Shaping a minibinder against the ribonuclease VapC

The site on bacterial ribonuclease VapC posed a mixed chemical problem. Greasy side chains lay among histidines, charged groups and stretches of loop backbone, so a binder had to cover nonpolar surface while accommodating polar groups that would otherwise face water.

The target sequence was: MNLRYMLDTNICIYIMKNRPAYLAPIFDEHSRELCVSSVTVMELQYGVENSQQRVTNADKLDSFLARLDILNYDADAAYHTALIRHHLKKKGTPIGPYDQMIAGHARCHGLTVVTNNTGEFERVPGLISENWLQQPPQSSVNEPSPAYR

The starting minibinder, 94 residues long, was: GPTKKEKKEAKKIKKKIAKTIKKAKKKFLKLAEKIKPINPDVVDFVDRLIKMLELYLKWALEEVEDPDDLKGGLRMLKILIKYMIKLILSYGKN

Structure prediction before any mutation:
């Protein structure tokens, strides 16, 4: 299996909401080369546990995760994460701790991170990131709805 | 600003980073040629790893001026290259 892309948590949320709708065919086209880190699974499951419709949202998450590979966050990912964390702390430009783990996980597997925030992941040396949102929502209005209700 | 000594040291380390990347790219391409008959997907994979190295070089040349940060960057690069080689070789086990 030749994985190419690791989705970040926010992109997963956009895909599950089907908003924007053009993400679904992109996701479908690449489904055999997509993965998420188990860190992202943790974040998405946490959202399910915090939601008002836990059973419905668990089924939605299960259906989404069934269509891609889940990579376990292991010692190699942790080693890369530690190097990234040290580098970013020293520069005074930290990114979120889970984003650091996702970056380290993707880099240790030679994967491209798919994110709506390439500006943050671009701070990680030697990491390729792509934004699959062709025209992202304007930041001047509302943030995207939570993945779950 | 950086001293004259610090600028000279940073330039020396940037040259080391560039040389290390050049050597790694040559090695990756040689490995890809050996593995391609076994698993042709290695060609696109190596092209992506080379792009990652080019982004690393761009970062080192354009965004880092402190020699101590560049020393850390060289150390991290060598570690990254070791992981990349391990990944390339895994394509030959299929």
């Amino acid at each position: 299996m030749n994985l190419r892309y690791m989705l970040d948590t926010n992109i997963c949320i956009y895909i599950m909401k089907n908003r924007p709708a053009y993400l679904a065919p992109i996701f479908d086209e690449h489904s055999r080369e997509l993965c998420v880190s188990s860190v992202t699974v943790m974040e998405l499951q946490y959202g399910v546990e915090n939601s008002q419709q836990r059973v419905t949202n668990a089924d939605k998450l299960d259906s989404f995760l069934a269509r891609l590979d889940i990579l376990n966050y292991d010692a190699d990912a942790a080693y890369h994460t530690a190097l990234i964390r040290h580098h970013l702390k020293k520069k005074g430009t930290p990114i979120g701790p889970y984003d650091q783990m996702i970056a380290g996980h993707a880099r240790c597997h030679g994967l491209t991170v798919v994110t709506n925030n390439t500006g943050e992941f671009e701070r990680v040396p030697g990491l390729i990131s792509e934004n699959w949102l062709q025209q992202p929502p304007q930041s001047s209005v509302n943030e995207p709805s939570p993945a779950y209700r | 600003g950086p001293t004259k000594k610090e600028k000279k040291e940073a330039k020396k380390i940037k040259k080391k980073i560039a040389k290390t990347i050049k050597k790694a790219k040559k090695k990756f391409l040689k490995l890809a040629e050996k593995i391609k008959p076994i698993n042709p997907d290695v060609v696109d994979f190596v092209d992506r790893l080379i792009k990652m190295l080019e982004l690393y070089l761009k970062w080192a040349l354009e965004e880092v001026e402190d020699p101590d940060d560049l020393k850390g960057g060289l150390r991290m690069l060598k570690i990254l290259i070791k992981y990349m080689i391990k990944l390339i070789l895994s394509y030959g086990k299929n």

It met the target with its second and third helices. Each variant was compared with the parent, meaning the best design up to that point. Every structure and every effect came from computational prediction, and none was measured.

Variant 1. We began in binder helix 2, with tyrosine 56 to asparagine. The tyrosine had rested on Pro125 and Gly126 in a target loop. The model output for this mutation was severely impaired binding, and the parent stayed. No reliable binding arrangement emerged, but a small polar amide was presumably a poor substitute for a broad ring lying against that loop.

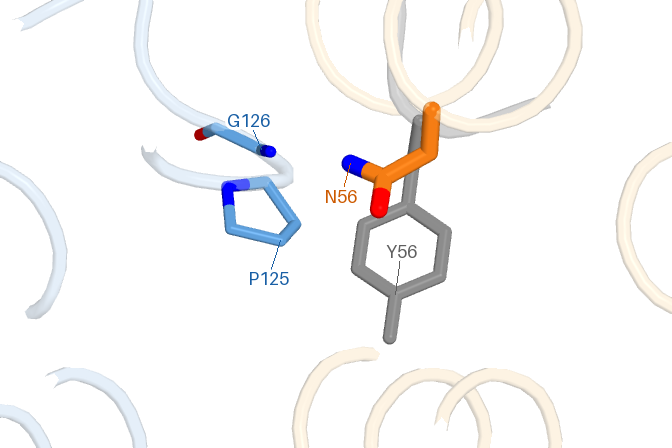
Binder tyrosine 56 to asparagine, with the old side chain gray, the new one orange, and target Pro125 and Gly126 blue. Here and below, any dashes link polar atoms that lie close in one sampled model; the description keeps to bonds found in a majority of the models.

Variant 2. Next came phenylalanine 45 to tyrosine with methionine 76 to isoleucine. Phe45, in helix 2, had touched target Gly110, and Met76, in helix 3, had met target Leu83, Arg107 and Pro125. This variant was predicted to lose affinity and was dropped. It could not be placed with confidence, so the contacts offered no way to blame either the added hydroxyl or the branched side chain.

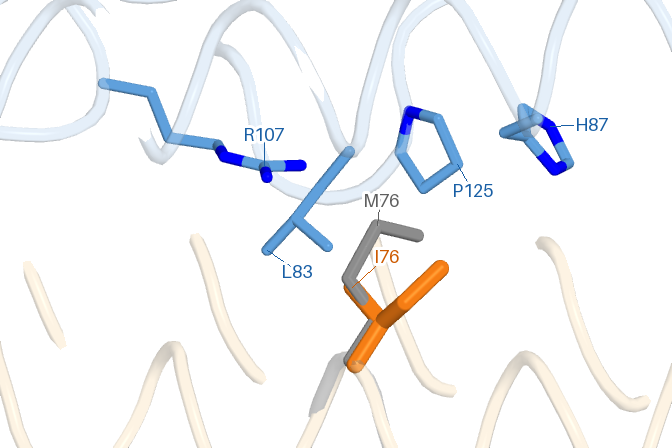
Binder methionine 76 to isoleucine, with target Leu83, His87, Arg107 and Pro125.

Variant 3. Here, asparagine 39 to leucine accompanied methionine 52 to arginine. Asn39, in a binder loop, had no stable partner, while Met52, in helix 2, lay against target Arg107, Gly110, Gly126 and Ile128. Put simply, the pair was expected to make the binder stick far less tightly, and it was discarded. The complex was uncertain. A positive charge near target Arg107 seemed a plausible culprit, although neither mutation was tested alone.

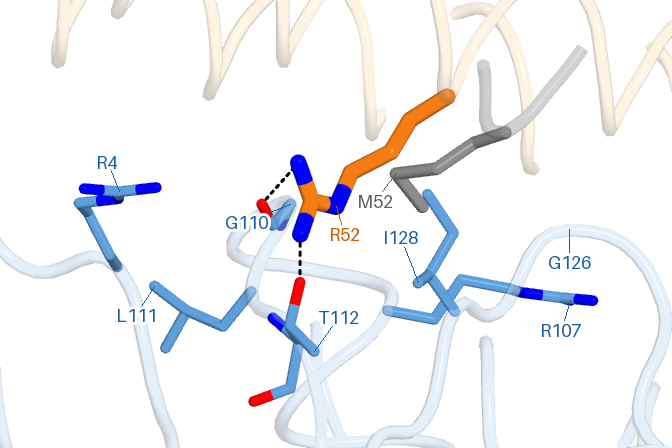
Binder methionine 52 to arginine, with target residues including Arg107, Gly110, Gly126 and Ile128.

Variant 4. Two mutations fell in helix 3: aspartate 68 to glutamine and leucine 80 to methionine. Asp68 had grazed target Lys90, and Leu80 had leaned on target Arg107. The model indicated greatly improved binding, and this became the parent. Gln68 made no lasting contact, whereas Met80 reached both His80 and Arg107 on the target. The binder also shifted: its Arg48 gained a salt bridge to target Glu130, its Phe45 met target Arg4, and its Met52 left target Arg107 and Gly126. Flexible methionine may have allowed better seating, but the credit belonged to the pair.

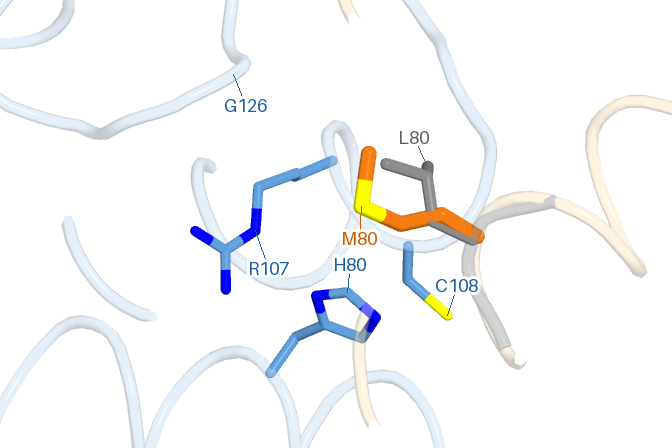
Binder leucine 80 to methionine near target His80 and Arg107, with the old binder overlaid on the new pose.

Variant 5. Back in helix 2, we had arginine 48 to threonine and leucine 49 to histidine. Arg48 had contacted target Ile128 and Glu130 while sitting near the target's positive Arg4, and Leu49 had covered target Gly110. The variant gained predicted affinity, and both mutations were carried forward. Thr48 hydrogen-bonded to target Arg4, His49 to the backbone of target Gly110, and binder Ser90 to target Asn2. Relief of repulsion and the new bonds probably outweighed the lost salt bridge.

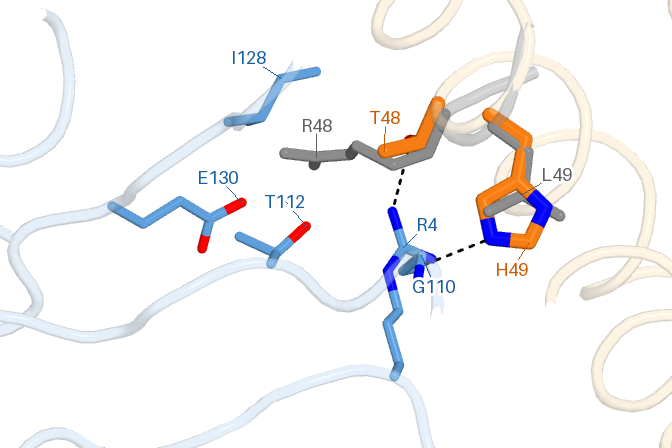
Binder arginine 48 to threonine and leucine 49 to histidine, near target Arg4, Gly110, Ile128 and Glu130.

Variant 6. Farther along helix 2 came tryptophan 59 to glutamate. The indole had lain against target His87 and Pro125, hydrogen-bonding to the histidine. In plain terms, the modelled binder stuck less tightly, so tryptophan stayed. Glu59 still touched target Pro125 and bonded to the backbone of target Gly126, but this apparently could not repay the loss of the histidine contacts.

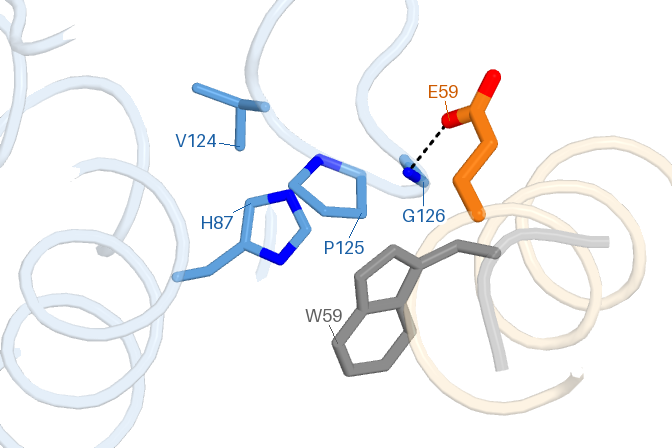
Binder tryptophan 59 to glutamate, with target His87, Pro125 and Gly126.

Variant 7. This one combined histidine 49 to tyrosine with leucine 55 to glycine. His49 had bonded to the backbone of target Gly110, and Leu55 had rested on target Ile128. The calculation returned much weaker binding, and neither was kept. Tyr49 preserved the bond, but Gly55 only brushed target Gly126, and binder Met52 and Leu87 lost contact with target Leu111. Glycine, which removes packing and tends to loosen a helix, was the likelier cause, though it was not isolated.

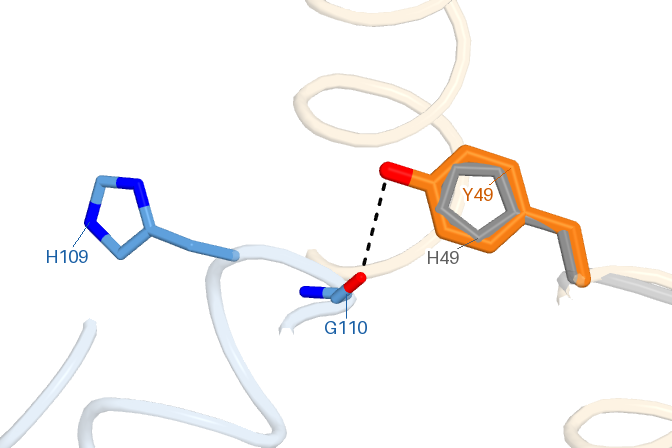
Binder histidine 49 to tyrosine, beside target His109 and Gly110.

Variant 8. The next mutation was methionine 76 to alanine. In this parent, the methionine touched Tyr79, His80 and Leu83 on a target helix, and its backbone bonded to that histidine. The alanine variant was predicted to gain affinity and became the parent. Ala76 kept these contacts except the leucine, and the backbone of binder Gly72 gained a hydrogen bond to target Tyr79. A small side chain perhaps let the helices settle together in a way that methionine, or the earlier isoleucine, could not.

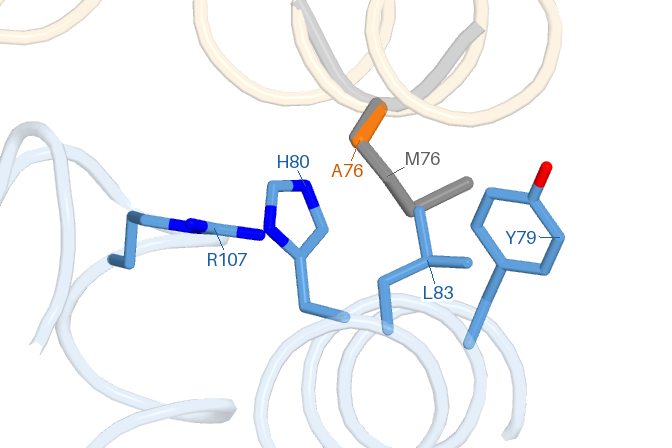
Binder methionine 76 to alanine, with target Tyr79, His80 and Leu83.

Variant 9. We then had methionine 52 to asparagine with glycine 72 to serine. Met52 had spanned target Gly110 and Ile128, and Gly72 had made that backbone bond to target Tyr79. Simply put, this binder was expected to hold less tightly, and it was set aside. Ser72 kept the bond and added contact with target Leu83, but Asn52 reached only target Ile128, and binder Trp59 lost its bond to target His87. As with the earlier arginine, a polar residue at 52 may have suited this patch poorly, though both came with a second mutation.

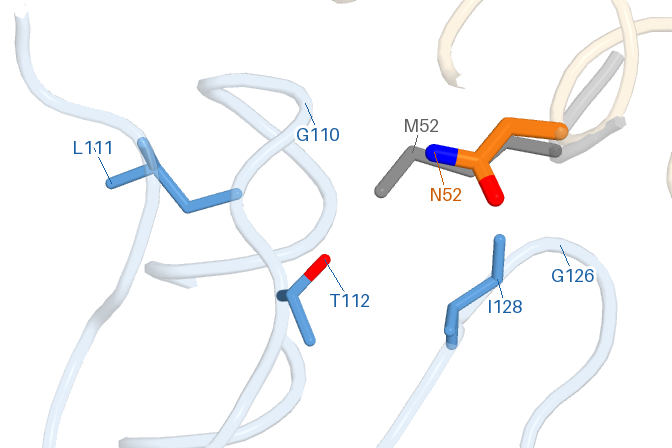
Binder methionine 52 to asparagine, near target Gly110, Leu111 and Ile128.

Variant 10. In helix 3, isoleucine 79 to arginine came with leucine 87 to alanine. Ile79 had pressed against target Asp76 and His80, and Leu87 against target Leu111. The model output was impaired binding, so the parent stood. Arg79 formed a salt bridge with target Asp76, but binder Lys82 lost its own. Ala87 had no steady partner, and binder Met80 left target His80. The pair seemingly gave up packing merely to exchange one salt bridge for another.

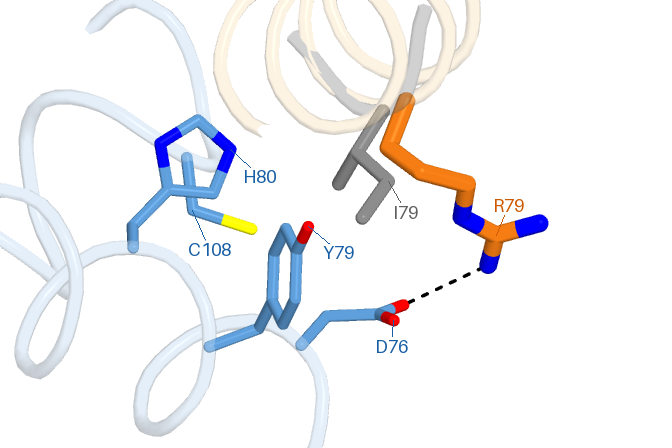
Binder isoleucine 79 to arginine, with target Asp76, Tyr79 and His80.

Variant 11. The same helix received arginine 75 to lysine and tyrosine 83 to asparagine. Arg75 had lain along target Tyr79, while Tyr83 had bonded to target Asp76 and touched target Cys108 and His109. The variant roughly kept its predicted affinity and did not replace the parent. Lys75 retained its neighbor, and Asn83 still touched the cysteine and histidine, now bonding to the cysteine's backbone. One hydrogen bond may have stood in for another.

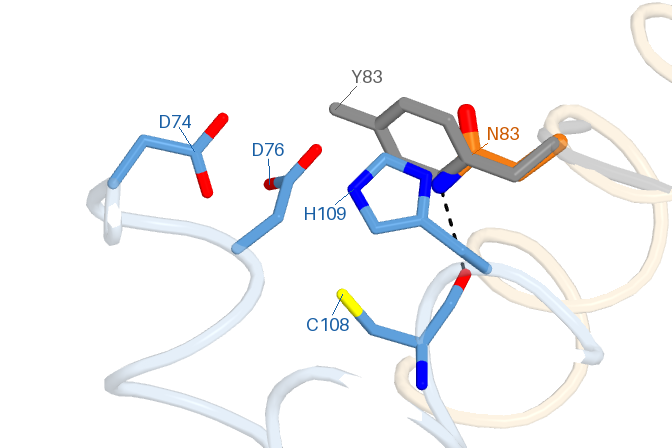
Binder tyrosine 83 to asparagine, with target Asp76, Cys108 and His109.

Variant 12. Threonine 48 to serine removed a methyl group from the residue that had hydrogen-bonded to target Arg4. Put simply, the binder was predicted to stick much as before, and threonine remained. Ser48 only skimmed target Arg4 and Ile128, which suggested that this hydrogen bond had contributed little.

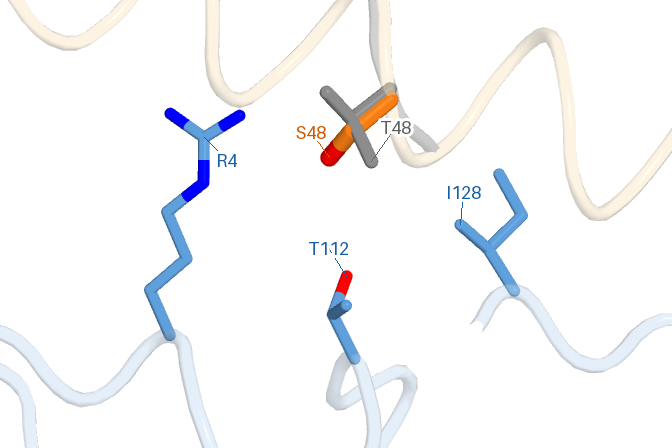
Binder threonine 48 to serine, with target Arg4, Thr112 and Ile128.

Variant 13. Aspartate 66 to arginine reversed the charge of a binder loop residue that had scarcely reached target Lys90. Computed binding was essentially unaltered, and the parent was retained. Arg66 sat near that positive lysine, but flexibility and water at the rim presumably softened the repulsion.

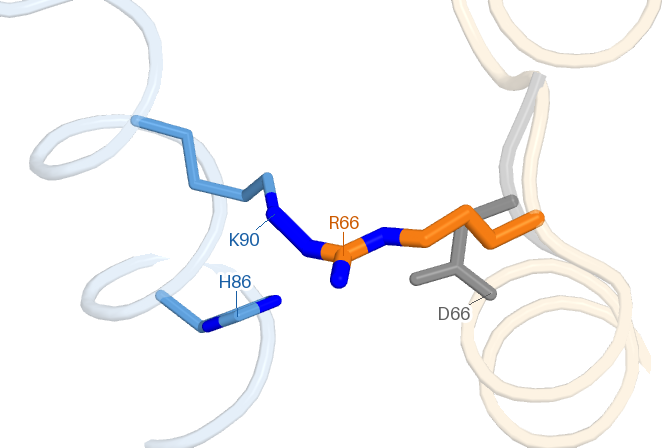
Binder aspartate 66 to arginine, beside target His86 and Lys90.

Variant 14. Leucine 55 to phenylalanine and tyrosine 56 to tryptophan enlarged two neighbors in helix 2. Leu55 had lightly touched target Gly126, Leu127 and Ile128, and Tyr56 had covered that glycine. The variant lost affinity in the prediction and was dropped. Phe55 lay against target Pro125 through Leu127, and Trp56 reached target His80 and Arg107. However, binder Met80 lost target His80, and binder Trp59 lost its bond to target His87. The larger rings may have displaced useful contacts.

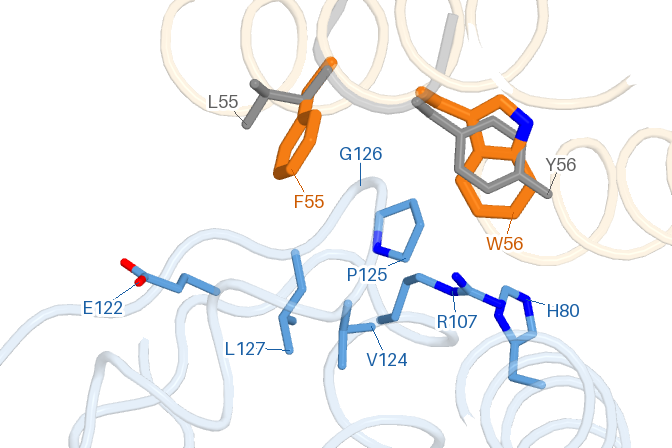
Binder leucine 55 to phenylalanine and tyrosine 56 to tryptophan, near target His80, Arg107, Pro125, Gly126 and Leu127.

Variant 15. Aspartate 69 to glutamate was paired with tyrosine 83 to asparagine. Asp69, in helix 3, had hydrogen-bonded to target His86 and formed a salt bridge with target Lys90, and Tyr83 had met target Asp76, Cys108 and His109. In short, the binder was expected to stick about as tightly, and the parent stayed. Glu69 kept the bridge and rested on the histidine, while Asn83 again bonded to the backbone of target Cys108. Binder Trp59 lost packing on target His87, and binder Lys82 its bridge to target Asp76. The contacts did not explain why those losses cost so little.

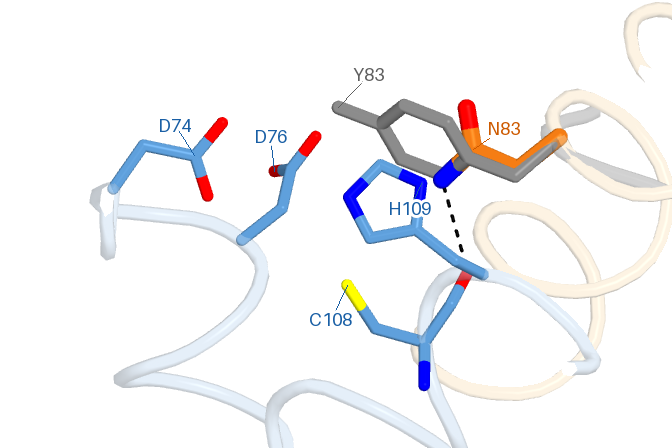
Binder tyrosine 83 to asparagine, with target Asp74, Asp76, Cys108 and His109.

The best design overall was variant 8, with a confidently modelled interface and far better predicted binding than the start. It carried arginine 48 to threonine, leucine 49 to histidine, aspartate 68 to glutamine, methionine 76 to alanine and leucine 80 to methionine.

Its sequence was: GPTKKEKKEAKKIKKKIAKTIKKAKKKFLKLAEKIKPINPDVVDFVDTHIKMLELYLKWALEEVEDPQDLKGGLRALKIMIKYMIKLILSYGKN

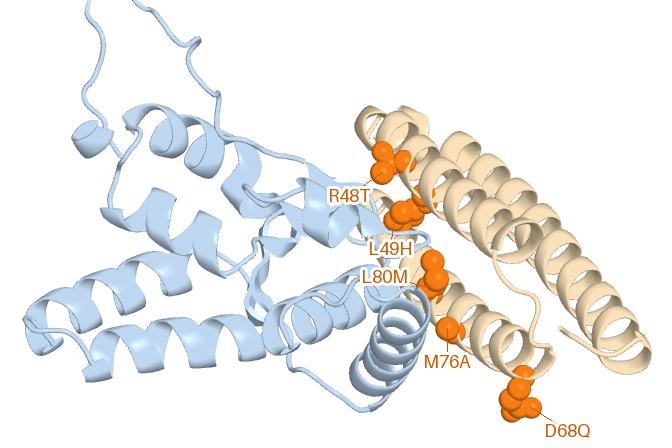
The final complex, with the target pale blue, the binder pale orange, and side chains that differ from the start as orange spheres.

So what did this target want? On binder helix 2, the predictions favored Met52, Leu55 and the aromatic Tyr56 and Trp59 facing the target surface around Pro125 to Ile128, with a small neutral residue at 48 and a backbone hydrogen-bond partner at 49. On helix 3, they favored alanine at 76, methionine at 80, nonpolar packing at 79 and 87, a hydrogen-bonding side chain at 83, and an acid at 69 facing target Lys90. Only the preferences at 56, 59 and 76 were shown by single mutations that changed the outcome, so the rest were more tentative. The predictions argued against trading those packing residues for polar ones, placing glycine at 55, or enlarging 55 and 56 together.